# Nanobody substitutions against a ribonuclease P protein

The target is the protein component of ribonuclease P, the enzyme that trims the 5′ leader from precursor tRNA. It comes from an unclassified member of the Elusimicrobiota, and the sequence may be just one domain.

Target sequence: MTEGLGFGPDARLLDRADFRAVFKEGKKTVGKWLILWHRAGPADRAPRLGLSVSSKVGGAVRRNRLKRLLRETFRLRRAQLAEGLSVVAYPRPGCPWTSRADAERDFLELLKRAGLLRA

Starting nanobody (VHH): QVQLQESGGGLVQAGGSLRLSCAASGTDFDIFAMGWYRQAPGKEREFVATILLFGITEYADSVKGRFTISRDNAKNTVYLQMNSLKPEDTAVYYCAVNLSYSYNPSEDDYYWGQGTQVTVSS

Here is the predicted structure of the unmutated complex.
Amino acid sequence: MTEGLGFGPDARLLDRADFRAVFKEGKKTVGKWLILWHRAGPADRAPRLGLSVSSKVGGAVRRNRLKRLLRETFRLRRAQLAEGLSVVAYPRPGCPWTSRADAERDFLELLKRAGLLRA
Amino acid sequence: QVQLQESGGGLVQAGGSLRLSCAASGTDFDIFAMGWYRQAPGKEREFVATILLFGITEYADSVKGRFTISRDNAKNTVYLQMNSLKPEDTAVYYCAVNLSYSYNPSEDDYYWGQGTQVTVSS
């Protein structure tokens, strides 16, 4: 199902109830190679990430690479995200990312479009 | 163009089981909720079950514990396993994709199959 637990059990990762809330109560922002579902939360909570990487992107090696690119991007940009944010990232089938810079470009574009970066 | 094709309907005795399938084509269905609705003669179409992204499921109260929805994203197919069937389950069953997760949902965002008849005899 979800592959978002690679950060460990701390507050950086969404649990299953958070995934449900993000999909049912949050908003969707769609890019060419990435989709974000996102939901506001308590301002005193740090942003949290969920990942969904389809088997259609490739085998286990490719899926794990895309997860790593997104986790690293999130880790490096977490301080710039709106407080309390819950976000699920879905790299679309055919996603061509080969570097963290690729993933970061698409991630930041959607976050900016959705108004999820801190002022 | 989105196309949905149901199969698996038929005549079954009360207490029996059927498995419906819905093959989808025309877009990447991984990102949309897919589900089943049904319409009995003289009644409005009603919700049966939906499967959201990441395997989250919802059911109408009338079918909970008896019906199970699942999906195979590699095959773009959604299934409805119907157990302990009752005469009240008799209806045309429609596969649907719900595009309401877009920011501009409308009736045009719902895509329906042609339906498959399920008839449960007493």
């Amino acid at each position: 199902m979800t592959e978002g637990l690679g950060f460990g059990p701390d507050a950086r990762l969404l649990d299953r109830a958070d995934f449900r809330a993000v999909f049912k109560e949050g908003k969707k922002t769609v890019g060419k190679w990435l989709i974000l579902w996102h939901r506001a939360g308590p301002a005193d909570r740090a942003p949290r990430l969920g990942l969904s990487v389809s088997s259609k992107v490739g085998g286990a090696v490719r899926r794990n690479r895309l997860k790593r690119l997104l986790r690293e991007t999130f880790r490096l940009r977490r301080a710039q995200l709106a407080e309390g944010l819950s976000v699920v990232a879905y790299p679309r089938p055919g996603c061509p990312w080969t570097s963290r810079a690729d993933a970061e470009r698409d991630f930041l574009e959607l976050l900016k479009r959705a108004g999820l970066l801190r002022a | 163009q989105v196309q949905l094709q149901e199969s698996g309907g038929g005549l079954v005795q009360a207490g029996g089981s059927l498995r419906l399938s819905c093959a989808a084509s025309g877009t990447d269905f991984d990102i949309f909720a897919m589900g089943w609705y049904r319409q009995a003669p003289g009644k409005e179409r009603e919700f049966v079950a939906t499967i959201l992204l990441f395997g989250i499921t919802e059911y109408a109260d009338s079918v909970k514990g008896r019906f199970t929805i699942s999906r195979d994203n590699a095959k773009n197919t959604v299934y409805l396993q119907m157990n302990s069937l009752k005469p009240e389950d008799t209806a045309v069953y429609y596969c649907a994709v719900n595009l309401s997760y877009s920011y501009n949902p409308s009736e045009d965002d719902y895509y329906w199959g042609q339906g498959t008849q399920v008839t449960v005899s007493s």

The site spans the target's helical residues R16, F19, R20, F23, K24 and K56, strand residues K27, K28, I35, W37, L51, S52, V88 and Y90, and loop residues G26, S54 and P93. Numbering is sequential along each chain and follows no antibody scheme.

Every structure and binding outcome here is a computed prediction, and nothing has been measured. Each trial modifies the incumbent, the best design so far. The first incumbent is the starting nanobody, which has no reliable pose on the target.

## Trial 1: L to K at position 53, F to M at position 54, Y to D at position 101

After these substitutions, the binder shows a predicted loss in affinity relative to the incumbent. They add charges to CDR2 and CDR3 and remove two aromatic rings, but neither design docks convincingly, so contacts cannot explain the loss.

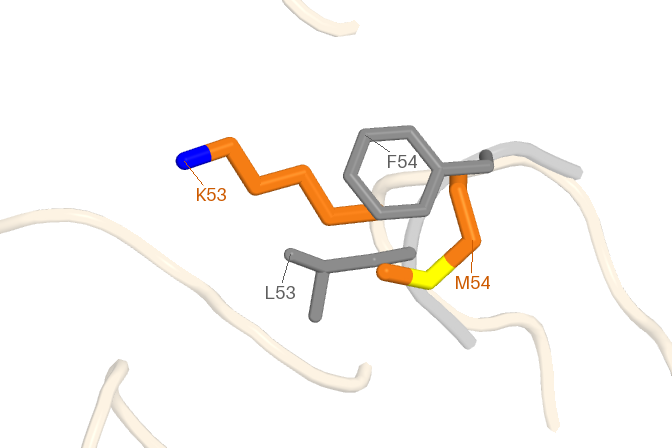
Binder L to K at 53 and F to M at 54, old binder overlaid on the new pose, with old side chains gray, new ones orange and no target residue (blue in close-ups) near enough to draw. Only one of the repeated predictions is pictured each time, with dashes for its possible hydrogen bonds; only those that persist from model to model count as bonds in the text.

## Trial 2: I to D at position 56

With aspartate at binder position 56, predicted binding moves downward. A hydrophobic CDR2 side chain becomes a short acid, but the pose remains too uncertain to say why that hurts.

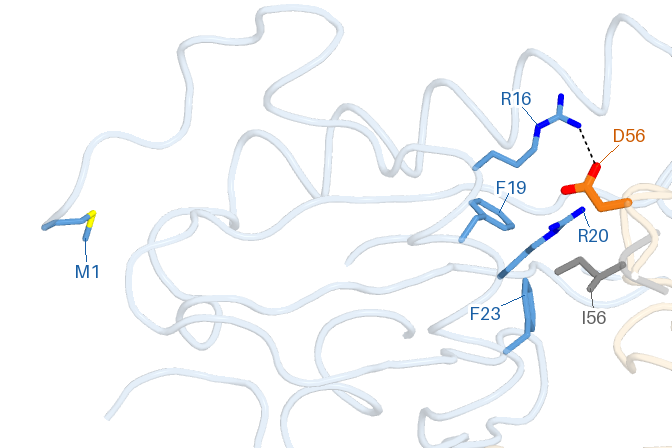
Binder I to D at 56, with target R16, F19, R20 and F23.

## Trial 3: S to R at position 102

Arginine at binder position 102 against the incumbent is a predicted tie. This CDR3 substitution brings no settled pose, and the starting design stays.

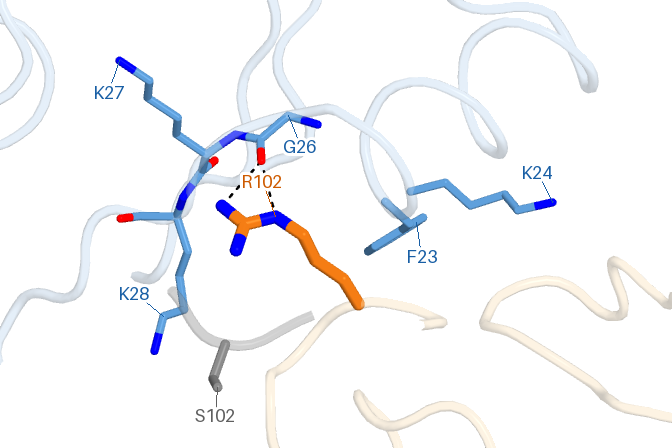
Binder S to R at 102, old binder overlaid on the new pose, with target F23, K24, K27 and K28.

## Trial 4: D to Q at position 30, I to Y at position 56

With these substitutions, the binder is expected to hold the target more loosely than the incumbent does. CDR1 loses a charge and CDR2 gains a ring, but there are still no trustworthy contacts to interpret.

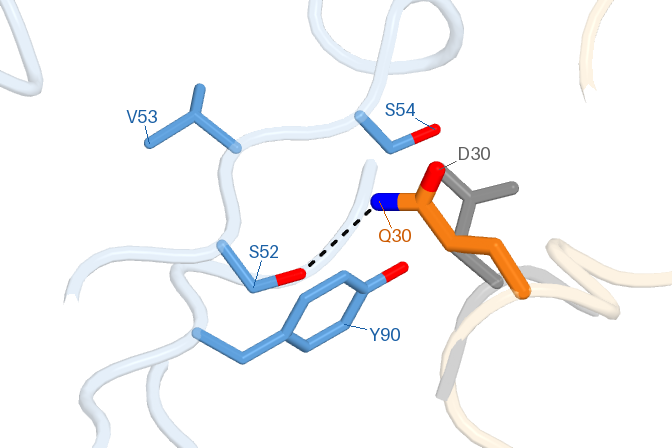
Binder D to Q at 30, old binder overlaid on the new pose, with target S52, V53, S54 and Y90.

## Trial 5: I to P at position 31

The proline variant's predicted binding is judged better, and it becomes the incumbent. A credible pose now appears, with binder P31 in CDR1 resting against target I35, W37 and Y90. Proline restricts the backbone and sits well against aromatic rings, so it may both shape the loop and fit this hydrophobic patch.

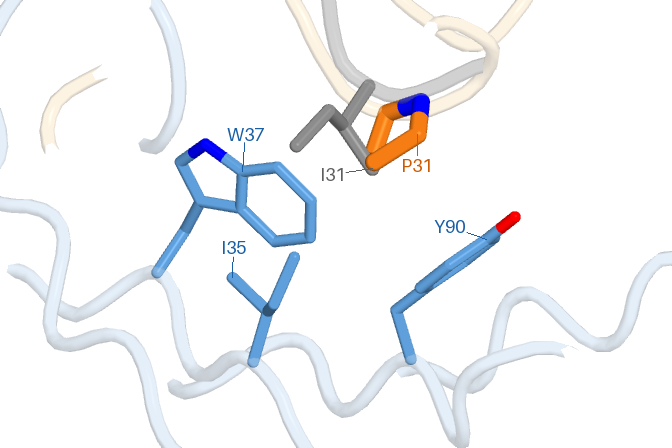
Binder I to P at 31, with target I35, W37 and Y90.

## Trial 6: F to L at position 54, Y to E at position 101, S to R at position 102

After these substitutions, the binder shows a predicted gain in affinity, and all three carry forward. In CDR2, L54 keeps the phenylalanine's contacts with target F19, F23 and S52 but gives up V88. In CDR3, E101 packs against target V30, which the tyrosine only grazed, while position 102 still has no lasting contact.

Elsewhere, binder L53 reaches target Y90, and binder N98 gains a backbone hydrogen bond to target K28. The extra contacts suggest better seating, though no single substitution can take the credit.

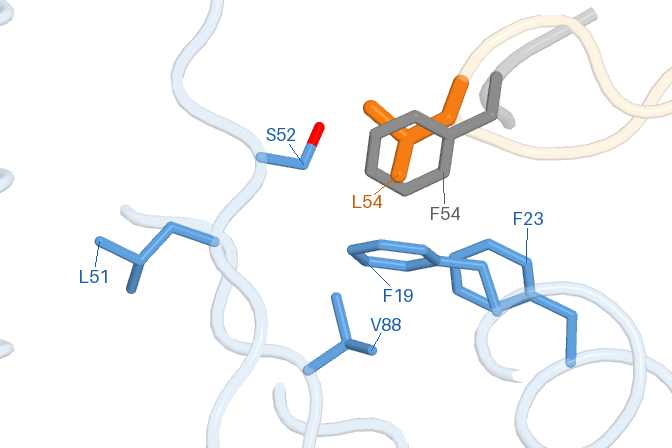
Binder F to L at 54, with target F19, F23, L51, S52 and V88.

## Trial 7: D to E at position 30

With glutamate at binder position 30, predicted binding moves upward, giving a new incumbent. The aspartate formed a salt bridge with target K56, whereas the longer glutamate hydrogen-bonds to target S54 and lies against Y90. That reach seems to outweigh the losses: binder P31 and L53 stop packing on target W37, and the bond from binder N98 disappears.

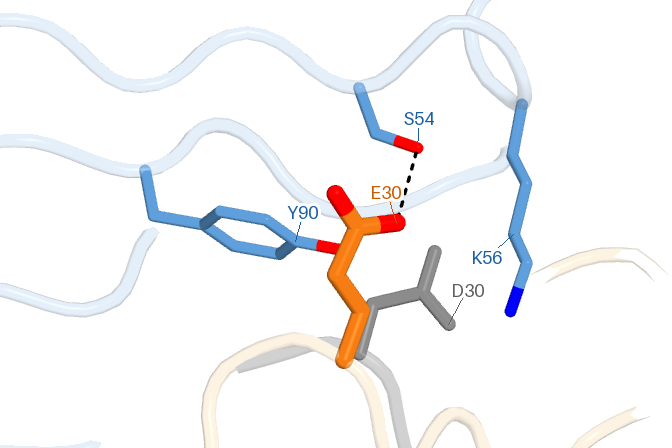
Binder D to E at 30, with target S54, K56 and Y90.

## Trial 8: D to N at position 28, L to I at position 54, I to V at position 56

Comparing this variant with the incumbent, the predicted advantage lies heavily with the incumbent. The variant has no dependable pose at all. Binder D28 in CDR1 had paired with target K56, hydrogen-bonded to Y90 and touched P93, while binder L54 and I56 both covered target F19 and F23. These conservative-looking changes may disturb two anchors at once, and their effects cannot be separated.

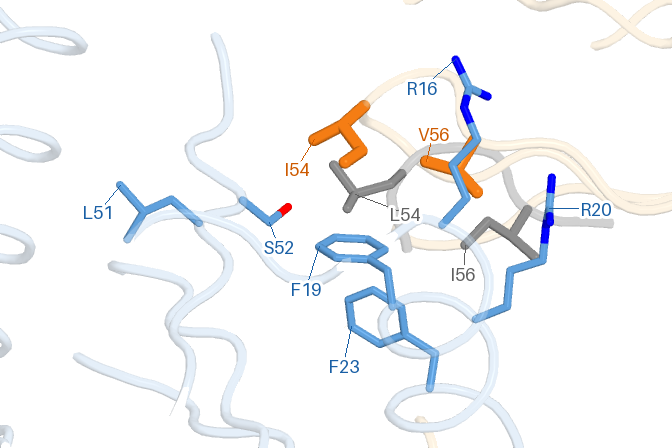
Binder L to I at 54 and I to V at 56, with target R16, F19, R20, F23 and S52.

## Trial 9: F to N at position 32, A to P at position 33

With these CDR1 substitutions, the binder is predicted to hold on more tightly, and both are kept. Binder F32 lay against target K28 and I35, whereas N32 hydrogen-bonds to K28. Binder P33 packs against target W37, where alanine made no stable contact, and binder L99 gains a backbone hydrogen bond to target K28. Either the new polar bonds or the proline packing could be responsible.

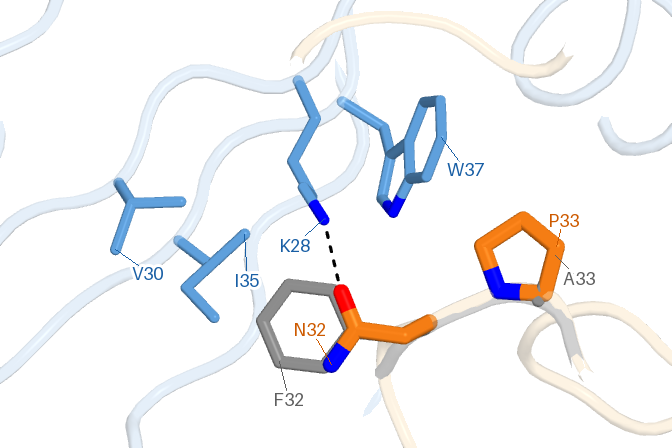
Binder F to N at 32 and A to P at 33, with target K28, V30, I35 and W37.

## Trial 10: L to Q at position 99, Y to A at position 103

This CDR3 variant's predicted binding is judged far worse. Binder Q99 loses the backbone bond to target K28, and A103 touches target E25 and G26 where the tyrosine lay against K24. Over in CDR1, binder D28 leaves target K56, Y90 and P93 for a salt bridge with R92, suggesting that the whole binder has shifted.

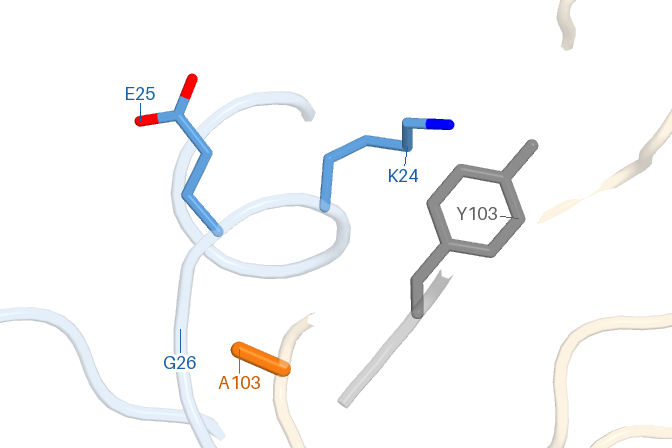
Binder Y to A at 103, old binder overlaid on the new pose, with target K24, E25 and G26.

## Trial 11: E to D at position 58

With aspartate at binder position 58, predicted affinity is on a par with the incumbent, which stays. In CDR2, E58 forms salt bridges with target R20 and K24, and the shorter D58 keeps only the one with K24. Retaining an acid beside this basic helix appears to be enough.

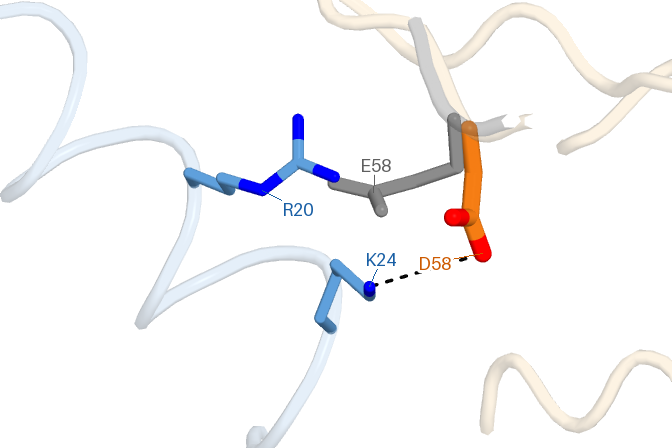
Binder E to D at 58, with target R20 and K24.

## Trial 12: F to I at position 29, S to G at position 100, P to Y at position 105

With these substitutions, predicted binding moves upward, and all three carry forward. Binder positions 29 in CDR1 and 105 in CDR3 make no persistent target contact before or after, and G100 keeps the serine's backbone bond to target K28. The contacts do not explain the gain, though altered loop conformations might.

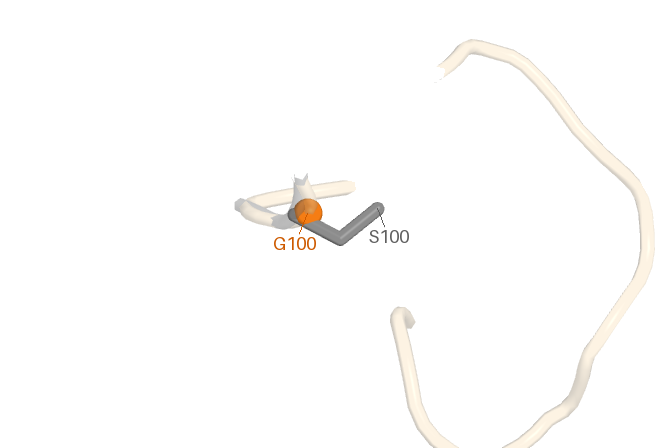
Binder S to G at 100, with no target residue near enough to draw.

## Trial 13: P to A at position 33, E to M at position 101, Y to F at position 103

Between this variant and the incumbent, the predicted advantage goes to the incumbent. Binder M101 preserves the backbone-to-backbone hydrogen bond with target K28, and F103 still lies against target K24. Binder A33, however, loses the proline's packing on target W37. That is a plausible cause, as is removing an acid near a basic surface.

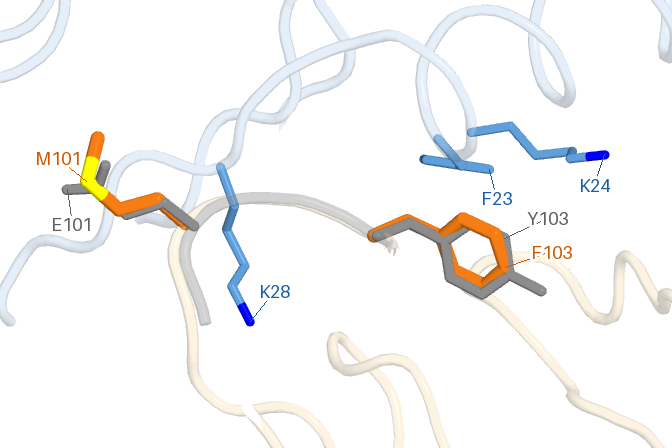
Binder E to M at 101 and Y to F at 103, with target F23, K24 and K28.

## Trial 14: E to D at position 101

With aspartate at position 101, the binder is expected to hold on about as tightly as the incumbent, so E101 stays. Both acids bond to target K28 through the backbone, which probably makes side-chain length unimportant.

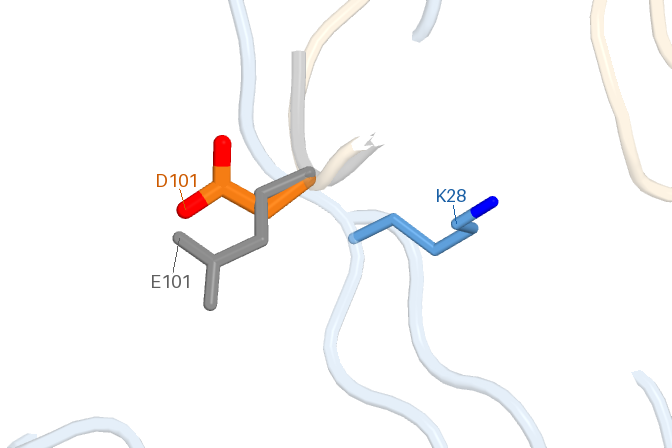
Binder E to D at 101, with target K28.

## Trial 15: Y to F at position 103

The phenylalanine variant's predicted binding is judged equivalent, and binder Y103 is retained. Either ring packs against target K24, so the hydroxyl seems dispensable. The loss in trial 13 therefore more likely came from binder position 33 or 101.

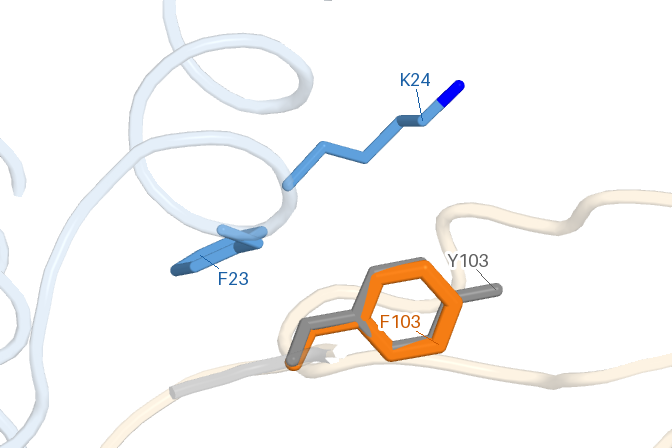
Binder Y to F at 103, with target F23 and K24.

## Trial 16: L to I at position 53, I to D at position 56, E to D at position 101

After these substitutions, the binder shows a large predicted loss in affinity. Binder I53 keeps the leucine's contacts with target F23, S52 and Y90, and D101, harmless alone, keeps its backbone bond. Binder D56 trades packing on target F19, R20 and F23 for a salt bridge with R16.

Binder E30 also loses a salt bridge it has by now formed with target K56, which instead bonds to framework residues N73 and N76. Lost hydrophobic cover at binder position 56 is the likeliest cause, consistent with trial 2, though it is not isolated here.

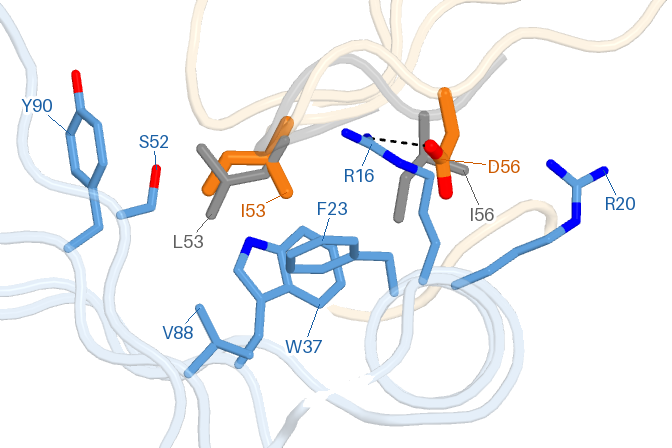
Binder L to I at 53 and I to D at 56, with target R16, R20, F23, S52 and Y90.

## Trial 17: E to R at position 58

With arginine at binder position 58, predicted binding moves sharply downward. The salt bridges with target R20 and K24 vanish, and a positive charge now sits near K24. Since aspartate was tolerated, charge seems to matter more here than length.

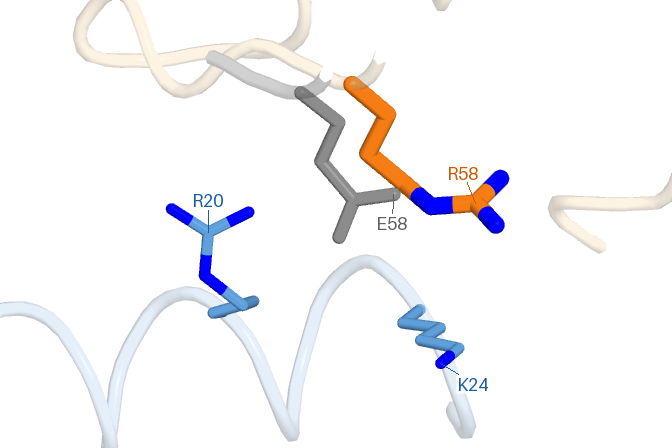
Binder E to R at 58, with target R20 and K24.

## Trial 18: D to N at position 28, L to V at position 99, E to Y at position 101

Against this variant, the incumbent has a large predicted advantage. Binder V99 only brushes target K28, as the leucine now does, and Y101 keeps the backbone bond. Binder N28 hydrogen-bonds to target K56 and Y90 but cannot form a salt bridge. Binder E30 loses its own bridge to K56, while binder N73 gains a backbone bond to that lysine. Weakened charge pairing is a reasonable explanation, and trial 8 also carried N28, but neither trial tests it alone.

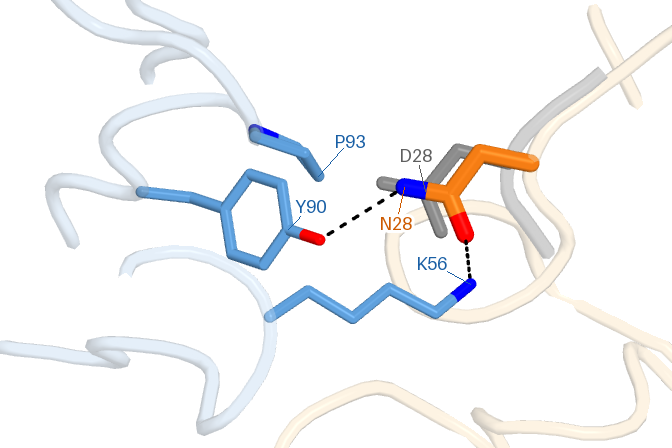
Binder D to N at 28, with target K56, Y90 and P93.

## The final design

The best design is the incumbent from trial 12. It has a confidently modelled interface and is predicted to bind far better than the start. It carries I29, E30, P31, N32, P33, L54, G100, E101, R102 and Y105 as substitutions.

Final sequence: QVQLQESGGGLVQAGGSLRLSCAASGTDIEPNPMGWYRQAPGKEREFVATILLLGITEYADSVKGRFTISRDNAKNTVYLQMNSLKPEDTAVYYCAVNLGERYNYSEDDYYWGQGTQVTVSS

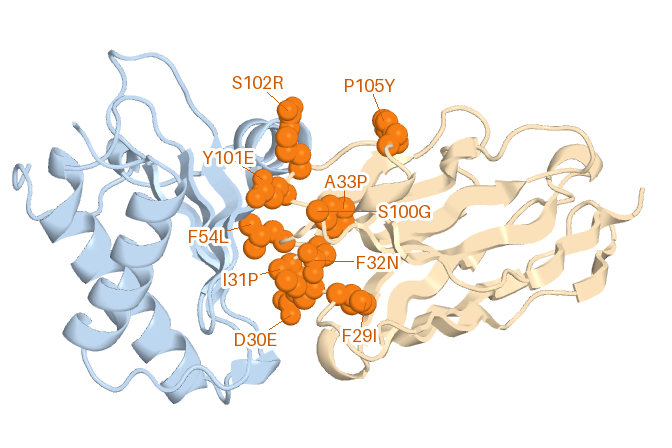
The final complex, with the target pale blue, the binder pale orange and side chains that differ from the start as orange spheres.

## What this target wants from a binder

The predictions favor hydrophobic packing flanked by acids. In CDR1, they favor D28 and E30 around target K56 and Y90, with glutamate's reach preferred at position 30. Binder prolines 31 and 33 cover target I35, W37 and Y90, and binder N32 hydrogen-bonds to target K28.

In CDR2, they favor aliphatic side chains at 52, 53, 54 and 56, clustered around target F23 and extending to F19. Binder position 58 needs an acid, of either length, facing target K24.

In CDR3, binder G100 and E101 hold target K28 through backbone bonds, R102 rests against target K27, and either Y or F at 103 packs against target K24. Both acids suit binder position 101.

The clearest thing to avoid is a positive charge at binder position 58. The predictions also disfavor aspartate at 56 and, on evidence from combined substitutions only, removing the acid at 28 or 101, the proline at 33 or the ring at 103.